The target was the bacterial glycine cleavage system H protein.

Target sequence: MSENQYYYTTSHECFSLEGQTATVSITEYAVDQLGEITFVQLPEVGRELSKGESFGEIESVKTVSELYAPVSGKVVAINSELDAQPELVNDDSLKLGWMLKIELSQPDEVSQCMDQAAYQEYLDGLS

Starting nanobody, numbered sequentially along the chain: EVQLVESGGGLVQAGGSLRLSCAASGSTFSRAVVGWYRQAPGKQRVVVASILPNGATFYSNSVKGRFTISRDNAKNTVYLQMNSLKPEDTAVYYCWLGLNYRRDYWGQGTQVTVSS

A model of the two together, with the target as the first chain:
């Protein structure tokens, strides 16, 4: 349902919340900058992440970039389909291309992230 | 642009209850993360409870099961129901509102003192 609020970081990760769990993806802008995705490296379930910590890597035909945790918490799920089908990130970065789920440990960090309007203003300033 | 006003603090015996209220000015309350922090003498301000815009609640381990946070978006108010109070709950309690991208607002604090 499109009623979920998305939150964004300046490194182009984003997440939606269901209860105390964040589902993390990269933004459509990030996908457009990367191009065709060829590999996604994700952490193990159970890993504790701090906001801003690298959790993995994403590789495209153009470049390799690190993926950063948008919020602190424990990894409770990963999208294992991205091992065989990294192109799901290109197809639908927010839904089919979801990367991991984090059970939040520091909910006040959500207020440090941008909403969609603030993220759009941030993107406008990059050009 | 946002002002926060706490009320409901005071002196209470151990085992007693208090209800803190925090009224926020402005129209952004419903989109904010809101919560309560406390600061005991000589210590850092630490989180007690938070409630997200989606209604999810979080509690520090020291208050879990005893405190309940809630919000009333129609009244721009966040509440903290504090039951089974202990002397170690003695602190200044601060209302906090976090808007997107590091726009944090703090109340002036209300003293809670729990006597043994």
């Amino acid at each position: 349902m499109s009623e979920n609020q998305y939150y964004y970081t300046t490194s182009h990760e984003c997440f939606s919340l269901e209860g105390q769990t964040a589902t993390v993806s990269i933004t459509e802008y990030a996908v457009d900058q990367l191009g065709e995705i060829t590999f996604v490296q994700l952490p193990e379930v159970g890993r504790e992440l701090s906001k801003g910590e690298s959790f993995g890597e994403i590789e495209s035909v153009k470049t390799v970039s690190e993926l950063y945790a948008p919020v602190s918490g424990k990894v409770v799920a990963i999208n294992s389909e991205l091992d065989a089908q990294p192109e799901l990130v290109n197809d639908d970065s927010l839904k089919l291309g979801w990367m991991l789920k984090i059970e939040l440990s520091q909910p006040d960090e959500v207020s440090q992230c941008m909403d969609q309007a603030a993220y759009q203003e941030y993107l406008d300033g990059l050009s | 642009e946002v002002q926060l006003v706490e009320s409901g603090g005071g002196l209470v015996q151990a085992g007693g209850s208090l209800r803190l209220s925090c009224a926020a000015s402005g129209s952004t309350f419903s989109r904010a993360v809101v919560g309560w922090y406390r600061q005991a003498p000589g210590k850092q301000r630490v989180v007690v409870a938070s409630i997200l815009p989606n209604g999810a609640t979080f509690y520090s381990n020291s208050v879990k099961g005893r405190f309940t946070i809630s919000r009333d978006n129609a009244k721009n108010t966040v509440y903290l129901q504090m039951n089974s109070l202990k002397p170690e709950d003695t602190a200044v309690y601060y209302c906090w509102l976090g808007l997107n991208y590091r726009r944090d607002y703090w109340g002036q604090g209300t003293q809670v003192t729990v006597s043994s």

Every structure and effect reported here was predicted by computation rather than measured.

## Mutant 1

N54D+F58D was predicted to underperform the parent, here the starting nanobody, by a wide margin. In the parent's CDR2, Asn54 hydrogen-bonded to the backbone of target Gly19, and Phe58 packed against target Gln20, Leu104 and Pro107. The mutant could not be placed reliably. Putting a carboxylate against a largely nonpolar patch may have been costly, although the two mutations were not separated.

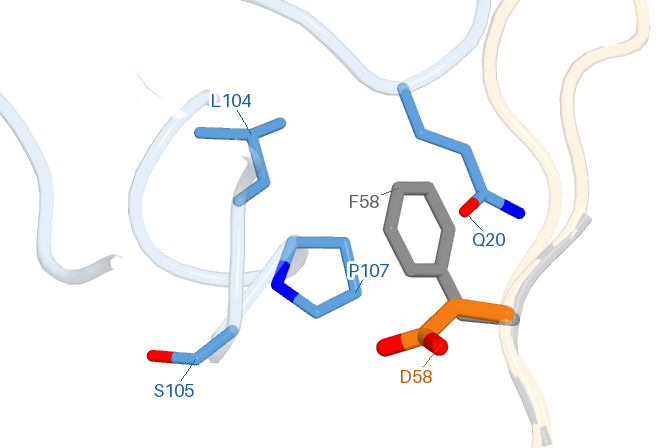
F58D on the parent's pose beside target Gln20, Leu104 and Pro107, with the old side chain gray, the new one orange and target residues blue. In every panel, a dashed line is a polar contact in that particular model; some don't hold up in repeat predictions, and the text doesn't count them.

## Mutant 2

After F58Y+R102F, the modelled interface was plausibly much less stable, and no dependable pose emerged. Tyrosine added a hydroxyl to the binder ring that had rested on target Gln20, Leu104 and Pro107, while phenylalanine replaced a CDR3 arginine that only grazed target Ser111. Either an unsatisfied hydroxyl or the new ring could have been responsible.

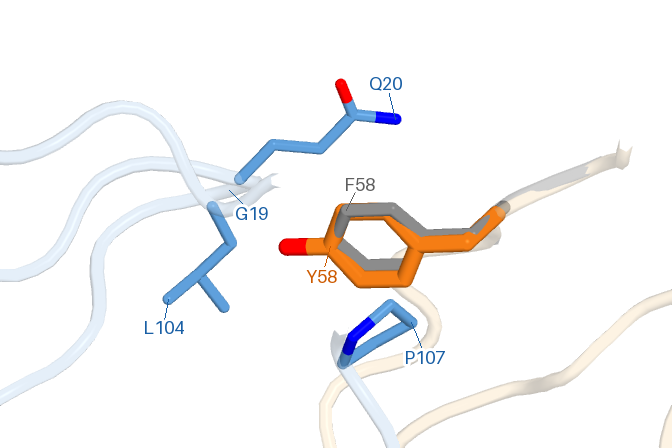
F58Y on the parent's pose, with target Gly19, Gln20, Leu104 and Pro107.

## Mutant 3

The sequence containing R102H was predicted to bind the target more loosely. Its binding mode was uncertain, and the loss of the marginal contact between binder Arg102 and target Ser111 did little to explain the decline.

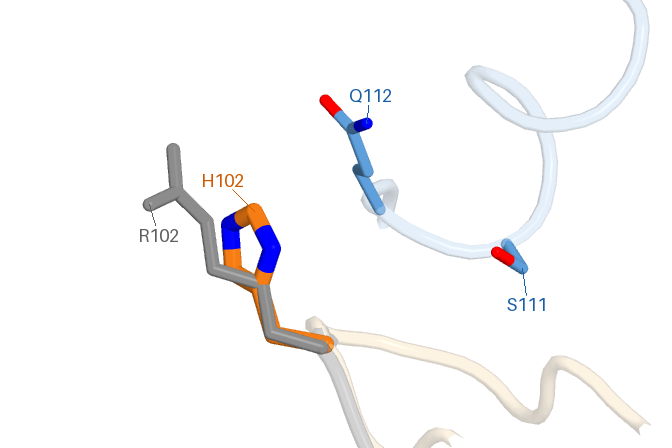
R102H beside target Ser111 and Gln112.

## Mutant 4

G55D far outperformed the parent in the prediction and became the new parent. Neither glycine nor aspartate at this CDR2 position touched the target consistently, but Asn100 in CDR3 gained a hydrogen bond to the backbone of target Cys113. The benefit was presumably indirect, perhaps through the shape of CDR2, and the contacts did not establish its cause.

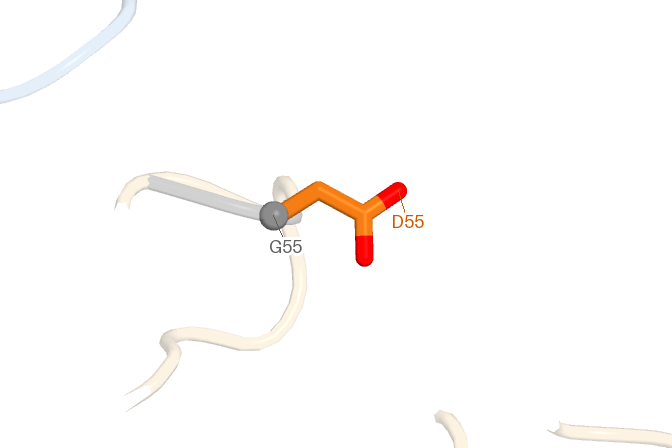
G55D, with no target residue near enough to be drawn.

## Mutant 5

The computed interface after G98A+Y101E was plausibly far less stable. In the parent's CDR3, Gly98 brushed target Ser111, while Tyr101 made backbone-to-backbone hydrogen bonds with target Ser111 and Cys113 and packed on Met114. The mutant had no well-defined pose. Glutamate retained the backbone groups but offered a poor partner for methionine, and the added methyl at binder position 98 may also have crowded the loop.

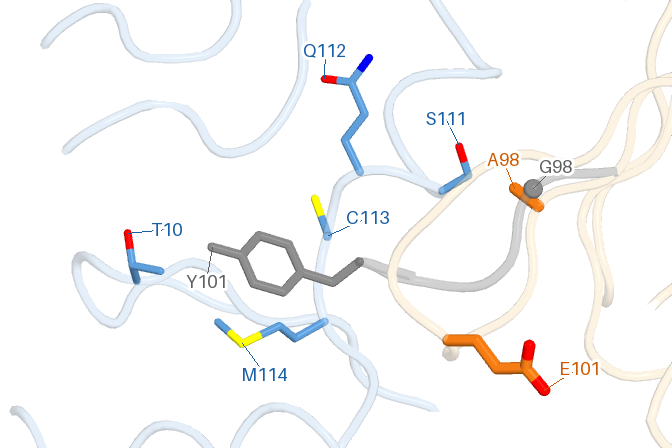
G98A+Y101E on the parent's pose, with target Ser111, Gln112, Cys113 and Met114.

## Mutant 6

With L99D+N100G, the nanobody was expected to bind much more loosely. Binder Leu99 had scarcely reached target Ser111, but Asn100 had packed against target Tyr7, Met114 and Asp115 and hydrogen-bonded to the backbone of Val110 and Cys113. No reliable complex was obtained. Removing such a well-connected side chain was a likely cause, though the new charge beside it may have contributed.

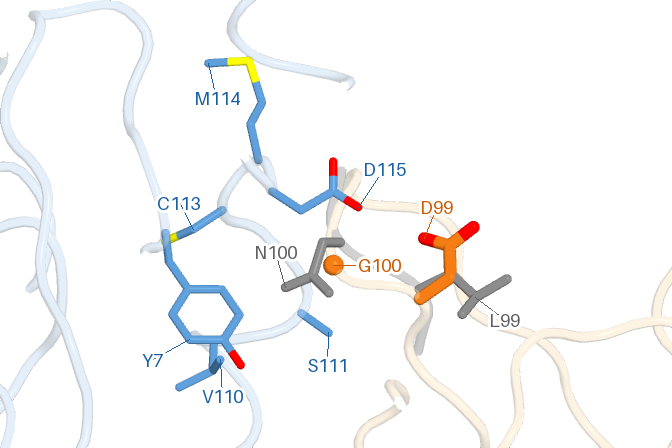
L99D+N100G on the parent's pose, with target Tyr7, Val110, Cys113, Met114 and Asp115.

## Mutant 7

L52G+W96Q fell far below the parent in the prediction. Leu52 in CDR2 had covered target Pro107 and Val110, and Trp96 in CDR3 had lain against target Asp108 and Ser111. The mutant docked differently, with Gly52 just reaching target Glu59 and Gln96 hydrogen-bonding to the backbone of target Lys62. Losing two large hydrophobic side chains probably left too little to hold the original site on the target's helix.

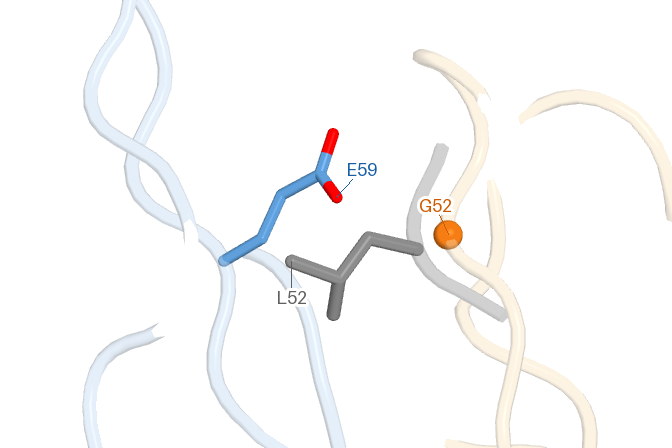
L52G beside target Glu59, with the parent laid onto the mutant's pose.

## Mutant 8

S50T+Y101M gave a plausibly more stable modelled interface, and both mutations were carried forward. In CDR2, Ser50 had hydrogen-bonded to target Asp108, whereas Thr50, with its extra methyl, packed on target Pro107. Binder Met101 kept the backbone hydrogen bond to target Ser111, lacked the one to Cys113, and packed along Gln112, Cys113 and Met114.

Elsewhere, binder Asn54 gained packing on target Leu17, and binder Asn100 exchanged its bond to the target Cys113 backbone for bonds to the Ser111 backbone and Asp115. Closer nonpolar packing may have accounted for the gain, which could not be assigned to either mutation alone.

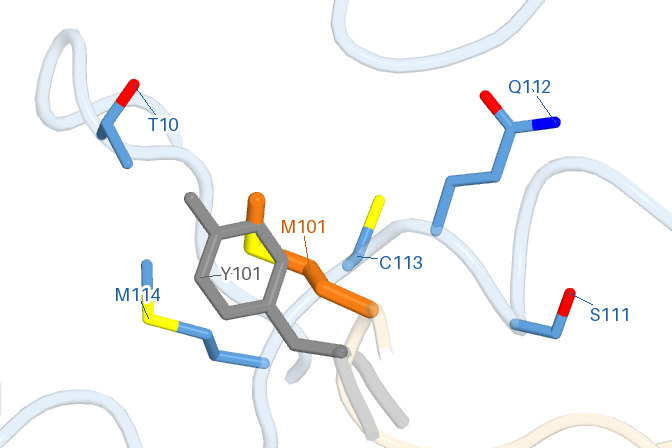
Y101M beside target Ser111, Gln112, Cys113 and Met114.

## Mutant 9

The sequence containing R102G+D104S was predicted to bind more tightly and became the parent. Binder Arg102 had by then no persistent contact, whereas Gly102 formed a backbone-to-backbone hydrogen bond with target Ser111. Also in CDR3, Asp104 had grazed target Ser111, and Ser104 made no lasting contact.

Binder Met101 recovered the backbone bond to target Cys113 but stopped packing on Gln112. Hydrogen bonds from framework Tyr37 to target Asp108 and from binder Asn100 to target Ser111 were lost. Glycine may have let the loop settle against the end of the helix in a way the bulkier residues tried there could not, although D104S may have shared in the effect.

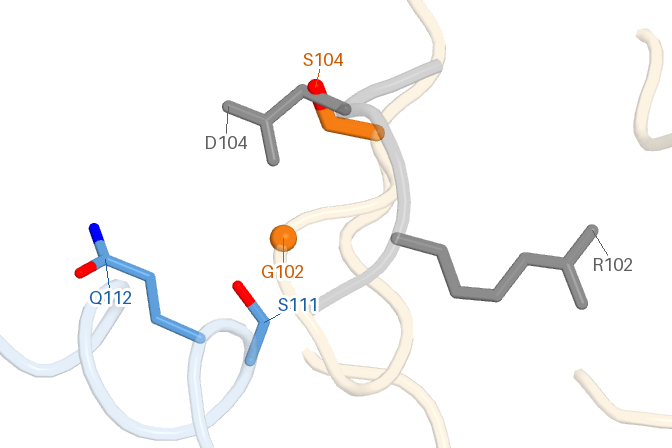
R102G+D104S with target Ser111 and Gln112.

## Mutant 10

L52F+N54S was predicted to underperform the parent severely, and its placement was unresolved. Binder Leu52 had fitted against target Pro107 and Val110, while Asn54 had packed on target Leu17 and bonded to the Gly19 backbone. The rigid phenyl ring may have been too large, the serine too short, or both.

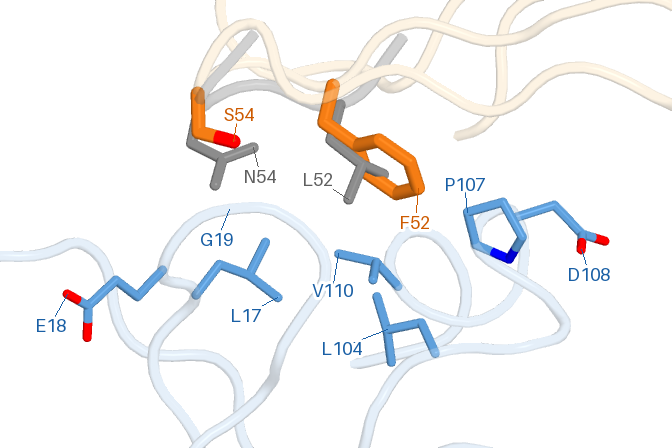
L52F+N54S on the parent's pose, with target Leu17, Gly19, Pro107 and Val110.

## Mutant 11

After T57Y, the predicted interface was plausibly much less stable. Both threonine and tyrosine at this CDR2 position made a backbone hydrogen bond to target Gln20, so the contacts did not explain the loss. The β-branched threonine may have helped maintain the local backbone shape.

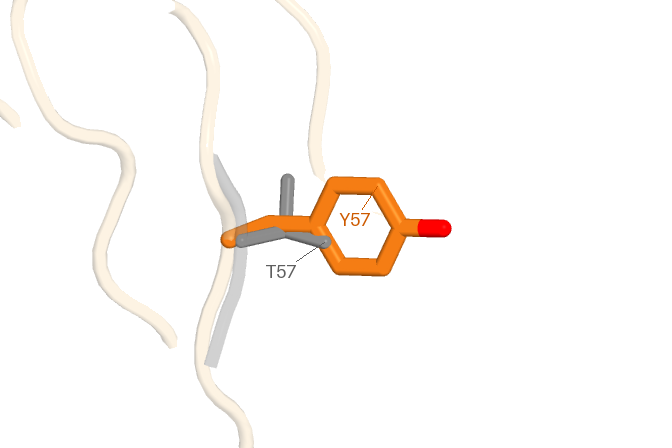
T57Y, with no target residue near enough to be drawn.

## Mutant 12

The N54G nanobody was predicted to bind far more loosely. Binder Gly54 kept neither the packing on target Leu17 nor the hydrogen bond to the Gly19 backbone, and the pose shifted. This single mutation suggested that asparagine anchored CDR2 to the target loop, consistent with the declines in the double mutants carrying aspartate or serine there.

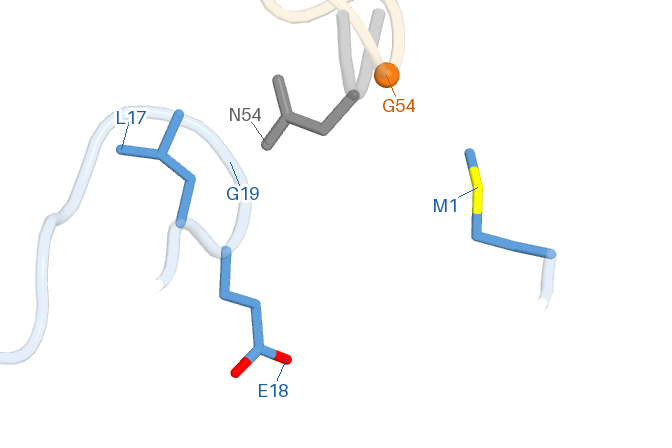
N54G beside target Leu17, Glu18 and Gly19.

## Mutant 13

T50Y+L52Y stood far behind the parent in the prediction and yielded no trustworthy pose. Binder Thr50 and Leu52 had both packed on target Pro107, with Leu52 also reaching Val110. Two phenolic rings were probably too bulky for a surface already covered by compact side chains.

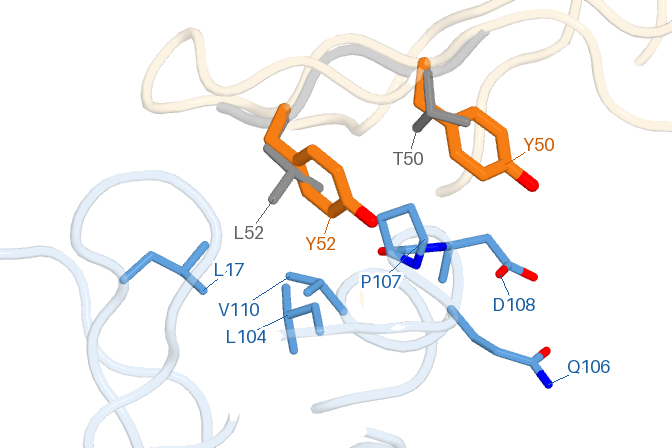
T50Y+L52Y on the parent's pose, with target Pro107, Asp108 and Val110.

## Mutant 14

The modelled interface with F58W was plausibly far less stable. Binder Trp58 still packed on target Gln20 and Pro107 but lost the contact that phenylalanine made with Leu104, and binder Leu52 no longer packed on target Val110. The larger indole apparently fitted less well and disturbed neighbouring packing. Together with the aspartate and tyrosine mutants, this pointed to a site suited to a plain phenyl ring.

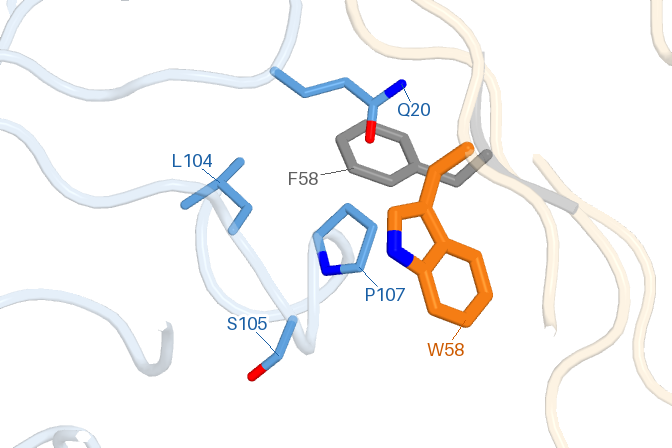
F58W beside target Gln20, Leu104 and Pro107.

## Mutant 15

The sequence containing G98Y+L99G was expected to bind much more loosely, and no clear binding mode was found. Binder Gly98 had only skimmed target Ser111, and Leu99 had lightly touched target Ser111 and Gln112. Such weak contacts explained little. As with the earlier alanine, a side chain at position 98 may have obstructed CDR3, but both mutants also carried a second mutation.

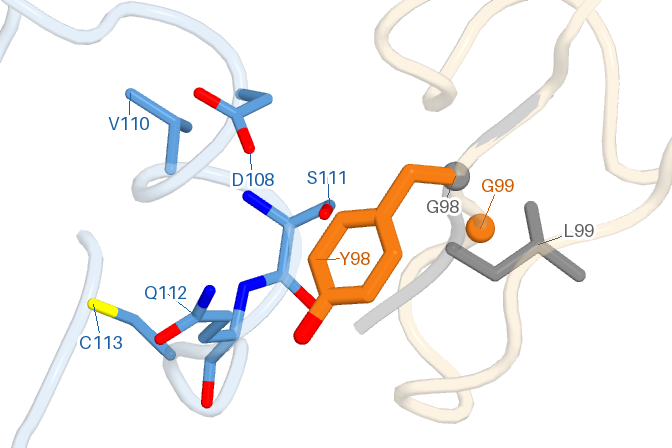
G98Y+L99G on the parent's pose, with target Asp108, Val110, Ser111 and Gln112.

## Mutant 16

R31H+V33N was computed to underperform the parent greatly, with no reliable pose. In CDR1, Arg31 had formed a salt bridge with target Asp115 in the starting design but was only marginally in contact by this stage. Binder Val33 still packed on target Val110 and Ser111. Placing a polar amide in that packing was the likelier cause, though it was not tested alone.

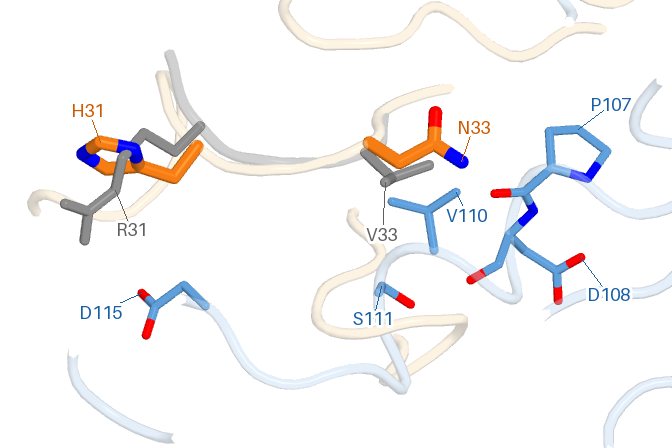
R31H+V33N on the parent's pose, with target Val110, Ser111 and Asp115.

## Mutant 17

After T50I, the predicted interface was plausibly about as stable as before, and the parent was retained. Binder Ile50 packed on target Pro107 as threonine had. Both are β-branched, which suggested that compact shape mattered more here than the hydroxyl.

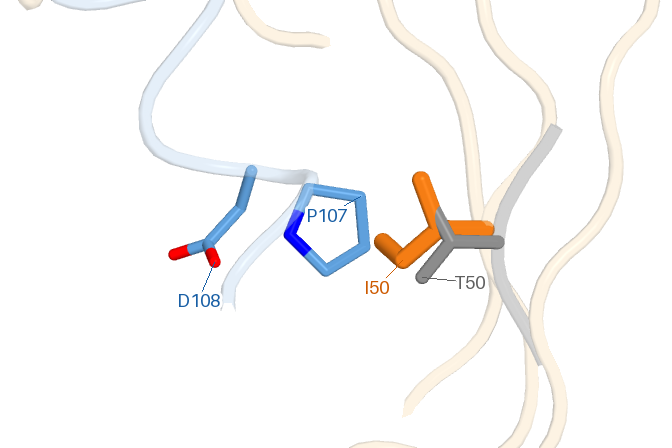
T50I beside target Pro107 and Asp108.

## Final design and target preferences

The best design was mutant 9, carrying S50T+G55D+Y101M+R102G+D104S. It was predicted to bind far better than the starting nanobody, with a confidently modelled interface.

Final sequence: EVQLVESGGGLVQAGGSLRLSCAASGSTFSRAVVGWYRQAPGKQRVVVATILPNDATFYSNSVKGRFTISRDNAKNTVYLQMNSLKPEDTAVYYCWLGLNMGRSYWGQGTQVTVSS

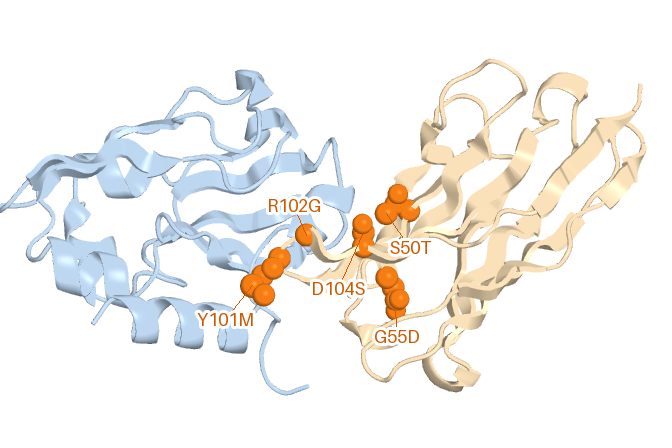
The final complex, with the target pale blue, the binder pale orange and side chains that differ from the start as orange spheres.

The predictions favored closely fitted, mostly nonpolar packing around target Leu104, Pro107 and Val110. The binder supplied this with phenylalanine at 58, leucine at 52, valine at 33 and threonine or isoleucine at 50, while its Trp96 lay on target Asp108. At the target's Gly19–Gln20 loop, they favored binder Asn54 and Thr57 as hydrogen-bonding partners, supported by a noncontacting Asp55.

Along target Ser111 to Ala118, the preferred CDR3 used Asn100 to pack on Met114 and bond to Asp115, and methionine at 101 to cover Met114 and Ala118. The backbone of binder Met101 and Gly102 paired with that of target Ser111, and Met101 also with Cys113. Mutants fared worse in the predictions when they put larger rings at binder positions 50, 52, 57 or 58, introduced charge or polarity into the nonpolar contacts, reduced 52, 54 or 100 to glycine, or replaced Gly98. Of these, only T57Y, F58W and N54G were tested singly, so the other cautions were less certain.